# A nanobody at the helical face of YvoA

How does a binder grip a surface where oily and charged side chains lie side by side? Burying hydrocarbon is favorable, but stripping water from a charge is costly unless a partner compensates. A mostly helical site on our target, the HTH-type transcriptional repressor YvoA from Eubacteriales, poses this problem.

Target sequence: MEWKLDDSRPIWPQLKEQLIIAIVAGRFQMGGSFPTVRELAEDAGVNRNTMQRALSELEHDGFVITNRTAGRTVTTDEGLVARMKEQIAMQNIEKFIREMEAIGYGADDIVKMIQERGVEKK

Starting nanobody: EVQLVESGGGVVQPGGSLRLSCAASGFTFYFNPVAWYRQAAGIERELIASIRFWGFTDYVDSVKGRFTISRDNSENTMYLQMNSLRAEDTGLYYCARGDYFTGEYDYWGQGTLVTVSS

In silico complex, binder last:
């Protein structure tokens, strides 16, 4: 994993976010083996308890499944993964719009600016 | 635009029941944690009930067994069923939506007033 962690903020939500993005982007095979808490903590350079908190959230939400004999695996629920991908997209759009409105742009202006950026992209 | 609107508050006698509603527009609850907070006069807002998208609920001890939080993602609405109401349940009830990743509640309604008096 290529981690991008900001030490000035709580670490475990950043770990949760980056692991969810990796899952929805397909960097872990659906139904495949998921790394252990120790492996992920070593890779990220973080405390094991911090990584365990992030992983507990993924388990409760159904993205990672603990098997009694096979350790942890990535969900096989394609609908769950697709809905999370959509929610991440919508949350990013919502935040972007809110920030633009805070500096004085209206919805129509924002749409026009996005369209013009797409036209200029070659 | 993101909005949360509470309704269903009112005046009720001790032992009575009320059902609060929280309707969202401009976004959907789906994966986000959602919660009811209560504020009595002179006291900070307190979390009283929360619900995750898979149905896991959590309650403060003073309302367990009396209050039931629920959500209807198809109607983009959250509910709080309040039974066996007591005078100490009087206050402003706020609906809140949390960030999926951090769990921090950053979207709030205006509140609906519940008064329990004889």

All structures and binding effects here are predicted by computation rather than measured. Numbering runs sequentially along each chain, not by an antibody scheme. Each candidate changes the parent sequence, the best nanobody so far, and is compared with it.

## The CDR2 and CDR3 loops

The starting nanobody has no reliable pose, so its Trp54 and Tyr100 have no assignable contacts. Does W54P+Y100W make this binder stickier to the target?

Prediction: No, less sticky. The pose remains uncertain, so contacts cannot say why.

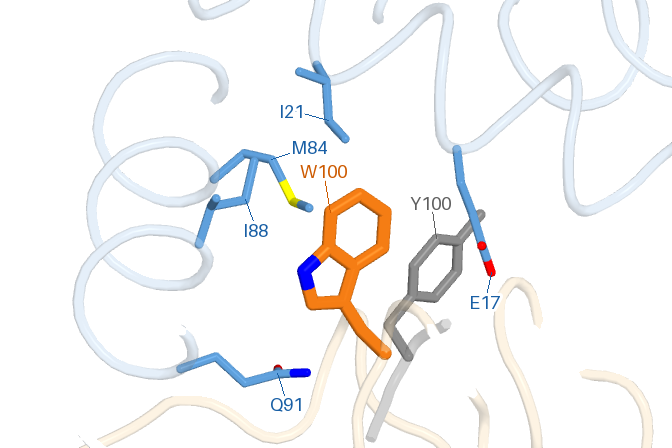
Y100W, with the old side chain gray, the new one orange, and target residues including Glu17, Met84 and Ile88 blue. These views use one predicted model apiece and draw its polar contacts as dashes; only those that persist from model to model count as bonds in the text.

The binder's Gly103, in CDR3, likewise has no known partner. Does the G103D variant lose affinity for the target?

Prediction: No, affinity is roughly preserved. The placement stays unresolved, and we keep glycine.

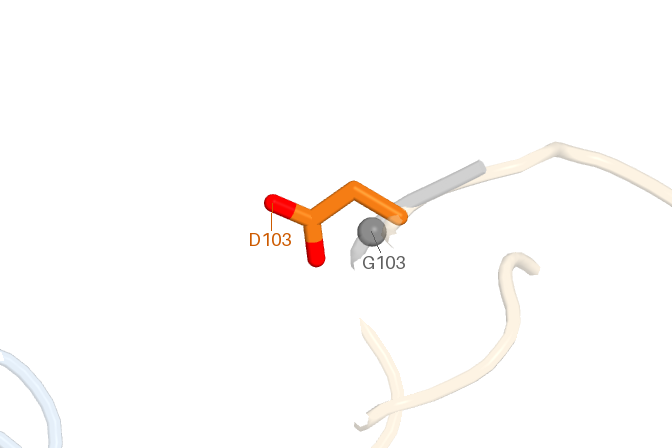
G103D, with no target residue near enough to draw.

Next come the binder's Phe53 and Tyr100, both still unplaced. Does F53I+Y100R strengthen or weaken the complex?

Prediction: Weakens it. Two aromatic rings go together, and no dependable pose tells us which matters.

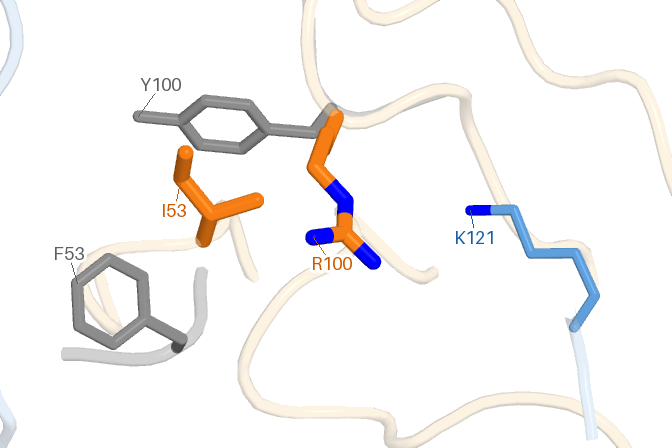
F53I+Y100R, with target Lys121.

Now take the unplaced Trp54 of CDR2 alone. Does W54P make the binder stickier?

Prediction: Yes, far stickier, and this becomes the parent sequence. A clear pose emerges, with Pro54 grazing target His60 and Asp61. So little contact suggests that the benefit comes from removing bulk or stiffening the loop. Our first candidate differs from this one only by Y100W, so tryptophan at 100 appears very costly.

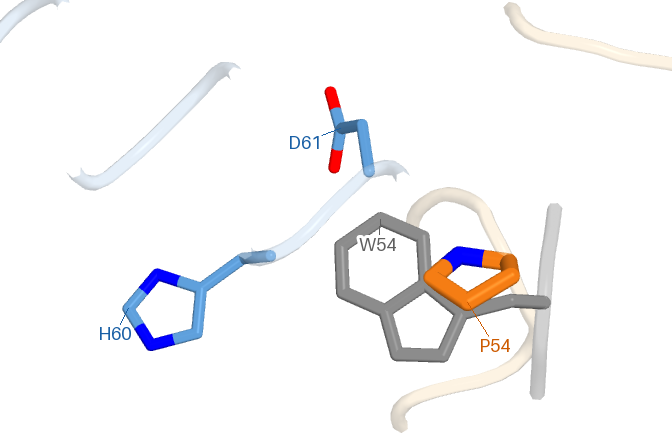
W54P, with target His60 and Asp61.

## CDR1 and its neighboring loops

The binder's Phe31 nestles against target Leu80, Arg83, Met84 and Gln87, while its Pro54 skims His60 and Asp61. Does the F31Y+P54W variant lose affinity?

Prediction: Yes, a great deal, and the pose becomes uncertain. Restoring tryptophan could explain that alone, so we cannot yet judge the tyrosine.

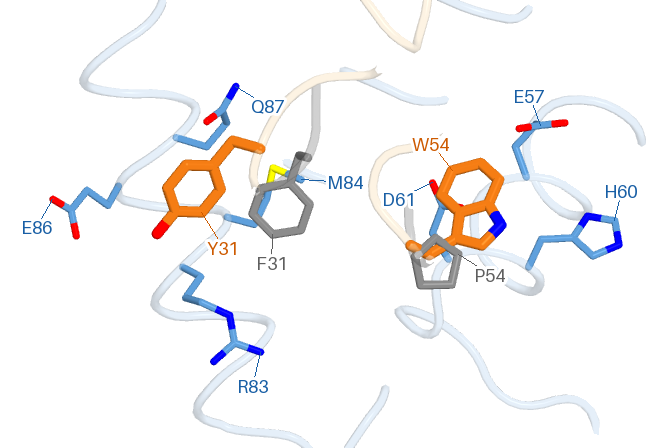
F31Y+P54W, with target residues including His60, Asp61, Arg83 and Met84.

Gly26 in CDR1 just reaches target Glu94. Does G26W strengthen or weaken the complex?

Prediction: Does neither appreciably, so glycine stays. Trp26 lies against target Met90 and Glu94, but the cost of replacing a flexible glycine may offset that contact.

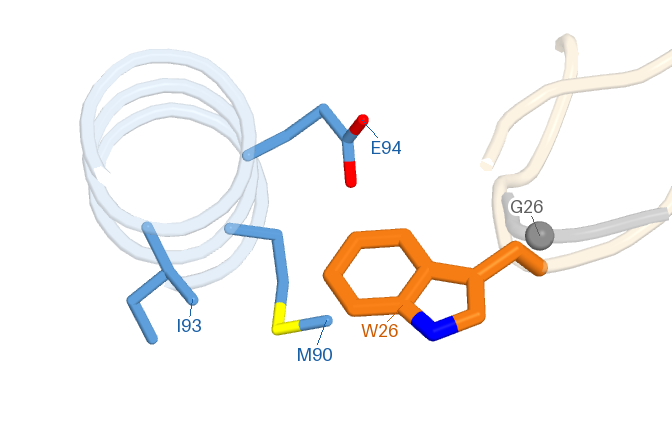
G26W, with target Met90, Ile93 and Glu94.

## Around target Glu57 and Asp61

The binder's Arg52 forms a salt bridge with target Glu57, while its Thr102 has no lasting contact. Does R52S+T102D make the binder stickier?

Prediction: No, less sticky. Ser52 finds no steady partner, Asp102 only brushes target Pro13, and the bridge from binder Arg97 to target Glu94 disappears too. Lost charge pairing is a plausible cause.

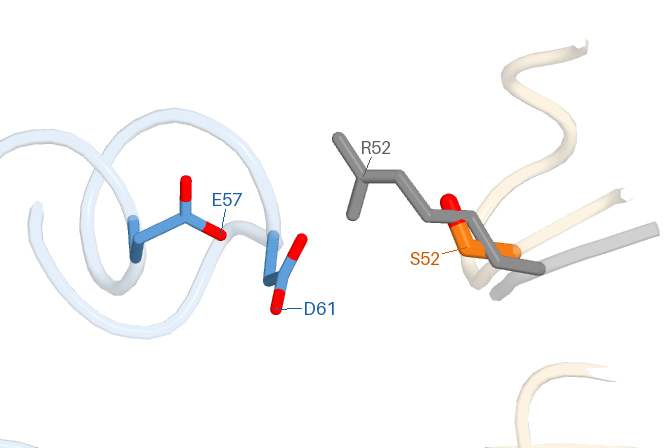
R52S, with target Glu57 and Asp61.

The binder's Phe53 rests on target Asp61 and Leu80. Its Tyr100 sits against target Lys16, Ile20, Asp61 and Met84, hydrogen-bonding to Asp61. Does the F53N+Y100H variant lose affinity?

Prediction: Yes, heavily, and no reliable pose remains. Smaller, more polar side chains probably cannot replace that packing, though we cannot divide the blame.

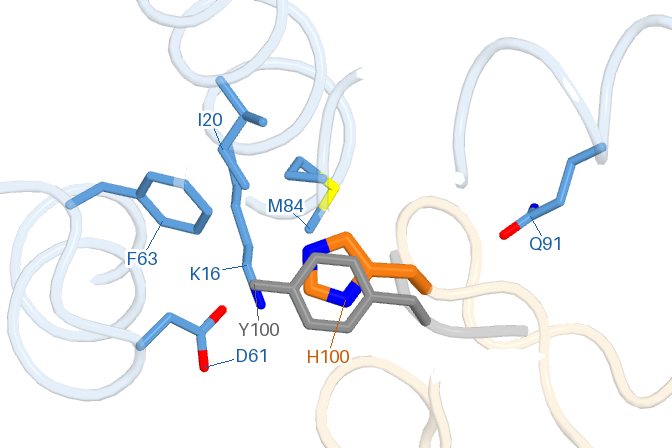
Y100H, with target residues including Lys16, Ile20, Asp61 and Met84.

Consider that same tyrosine together with binder Arg52, the partner of target Glu57. Does R52K+Y100V strengthen or weaken the complex?

Prediction: Weakens it greatly, leaving the placement unresolved. Lysine keeps the positive charge, whereas valine has neither ring nor hydroxyl, making it the likelier, though unproven, cause.

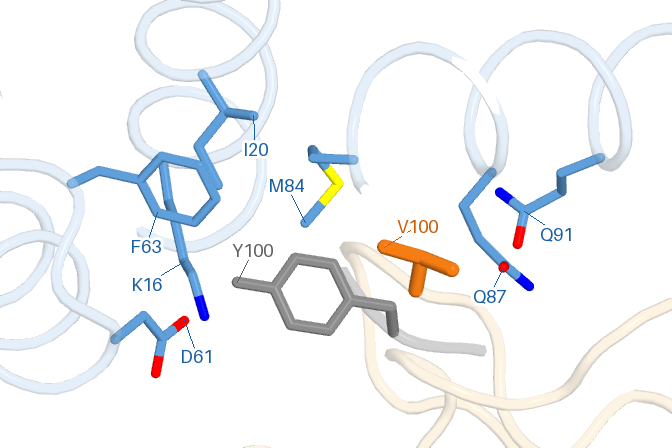
Y100V, with target residues including Lys16, Ile20, Asp61 and Phe63.

## Along the target helix from Leu80 to Glu94

The binder's Asn32 hydrogen-bonds to target Gln87, and its Pro54 lightly contacts His60 and Asp61. Does N32R+P54D make the binder stickier?

Prediction: Yes, stickier, and both changes enter the parent sequence. Arg32 merely grazes target Gln87, Gln91 and Glu94, while Asp54 sits near the like charge of target Asp61. Binder Phe53 leaves target Leu80, and binder Tyr107 loses its hydrogen bond to target Arg98. These contacts do not explain the gain.

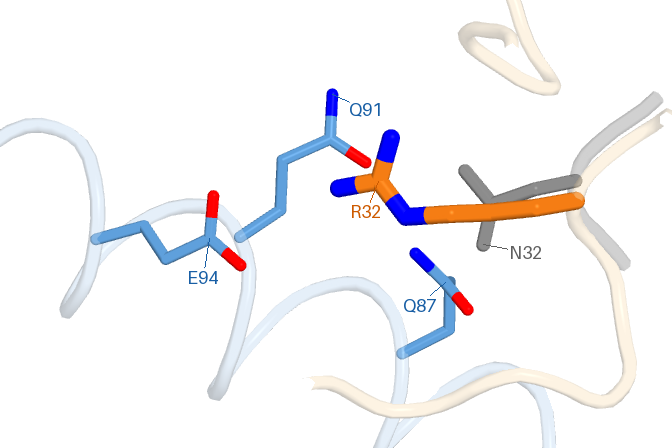
N32R, with target Gln87, Gln91 and Glu94.

The binder's Phe31 now lies among target Phe63, Leu80, Arg83, Met84 and Gln87. Does the F31Y variant lose affinity?

Prediction: Yes, severely, and the pose is no longer dependable. The only difference is a hydroxyl, which probably finds neither room nor a polar partner in this largely oily pocket.

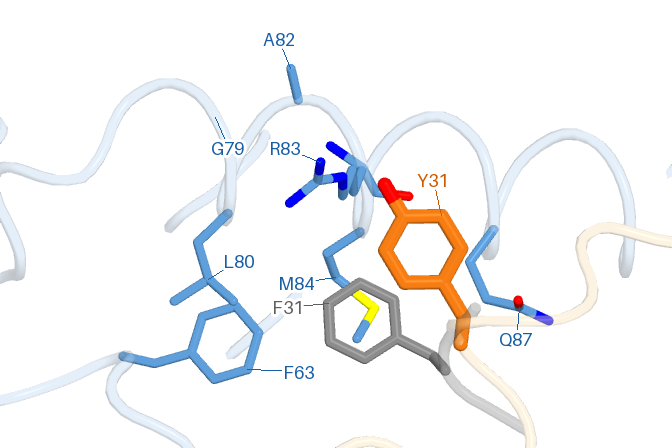
F31Y, with target residues including Phe63, Leu80, Arg83 and Met84.

Tyr30 in CDR1 leans on target Arg83, and Phe101 in CDR3 on target Glu17 and Ile88. Does Y30I+F101N strengthen or weaken the complex?

Prediction: Weakens it sharply, with no trustworthy pose. Lost aromatic packing at either position, or both, may be responsible.

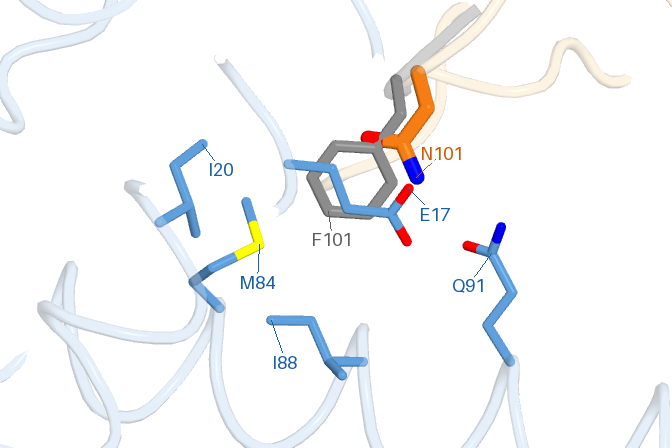
F101N, with target residues including Glu17, Ile20 and Ile88.

Return to the binder's Phe31, in its pocket, and Asp54, beside target Asp61. Does F31Y+D54W make the binder stickier?

Prediction: No, far less sticky. The pose shifts, putting Tyr31 on target Glu86 and Met90, and Trp54 on target Gly79, Leu80 and Arg83. Binder Phe53 trades target Asp61 for Phe63, Leu80 and Arg83, and binder Arg97 loses its salt bridge. The new contacts apparently cannot make up for the old arrangement.

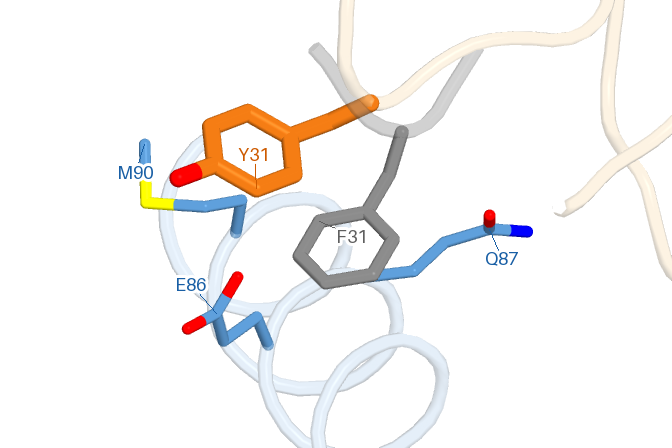
F31Y, with target Glu86, Gln87 and Met90.

## The polar patches at target His60 and Gln91

Neither Val34 in CDR1 nor Phe56 in CDR2 touches the target consistently. Does the V34M+F56R variant lose affinity?

Prediction: No, it gains affinity and becomes the parent sequence. Arg56 lies against target His60, hydrogen-bonds to it and forms a salt bridge with Asp61, although binder Arg52 now approaches the positive target Lys16. Met34 makes no steady contact, so arginine probably supplies the gain, but no candidate tests it alone.

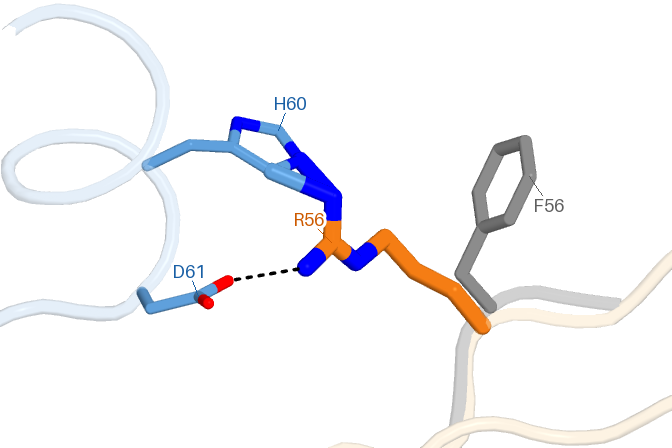
F56R, with target His60 and Asp61.

The binder's Tyr30 rests on target Arg83, while its Arg56 holds His60 and Asp61. Does Y30D+R56K strengthen or weaken the complex?

Prediction: Weakens it. Asp30 forms a salt bridge with target Arg83, and binder Arg32 settles against target Gln91. Lys56, however, keeps only the His60 contacts, and binder Asp99 and Tyr100 lose hydrogen bonds to target Gln91 and Lys16, respectively. Those losses seem to outweigh the additions.

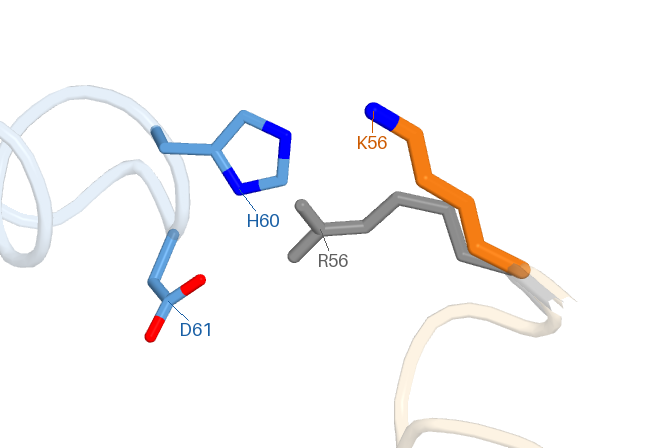
R56K, with target His60 and Asp61.

The binder's Arg32 skims target Gln87, Gln91 and Glu94, and its Asp99 hydrogen-bonds to Gln91. Does R32Q+D99Y make the binder stickier?

Prediction: No, less sticky. Gln32 only brushes target Gln87 and Gln91, and Tyr99 scarcely reaches target Glu17 and Gln91. Binder Arg97 loses its salt bridge and Tyr100 its bond to target Lys16, suggesting that these polar contacts depend on one another.

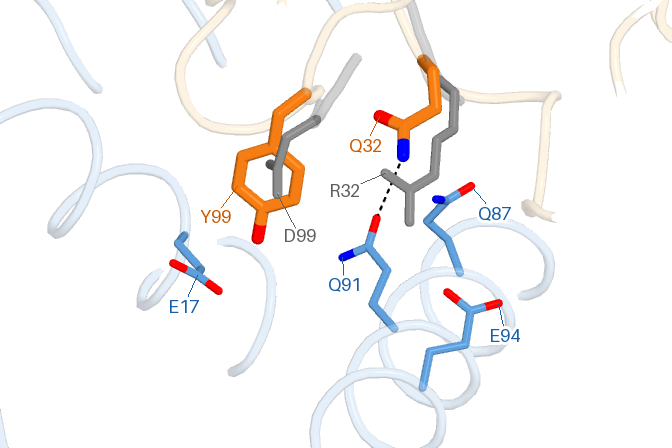
R32Q+D99Y, with target Glu17, Gln87, Gln91 and Glu94.

## The whole interface

The best design carries N32R+V34M+W54D+F56R. Its interface is confidently modelled, and it is predicted to bind far better than the start.

Final sequence: EVQLVESGGGVVQPGGSLRLSCAASGFTFYFRPMAWYRQAAGIERELIASIRFDGRTDYVDSVKGRFTISRDNSENTMYLQMNSLRAEDTGLYYCARGDYFTGEYDYWGQGTLVTVSS

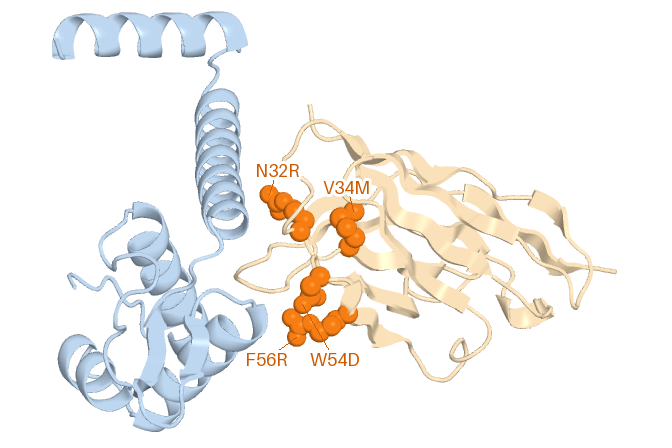
The final complex, with the target pale blue, the binder pale orange and the side chains that differ from the start as orange spheres.

What, then, does this target want? The predictions favor an aromatic core on the binder. Phe31 fills the pocket around target Leu80 and Met84, Tyr100 covers target Ile20 and Met84 while hydrogen-bonding to Lys16 and Asp61, and Phe101 meets target Glu17, Ile20 and Ile88. Binder Tyr30 and Phe53 add packing, though like Phe101 they are tested only in paired changes.

Around that core, the predictions favor arginines facing target acids, with Arg52 and Arg56 at Asp61 and Arg97 at Glu94, and a hydrogen-bond acceptor, Asp99, facing target Gln91. Binder position 54 fares better with compact proline or aspartate than with tryptophan.

They disfavor a hydroxyl on the ring at 31, every candidate that replaces Tyr100, and changes that buy new contacts at the expense of the existing salt bridges.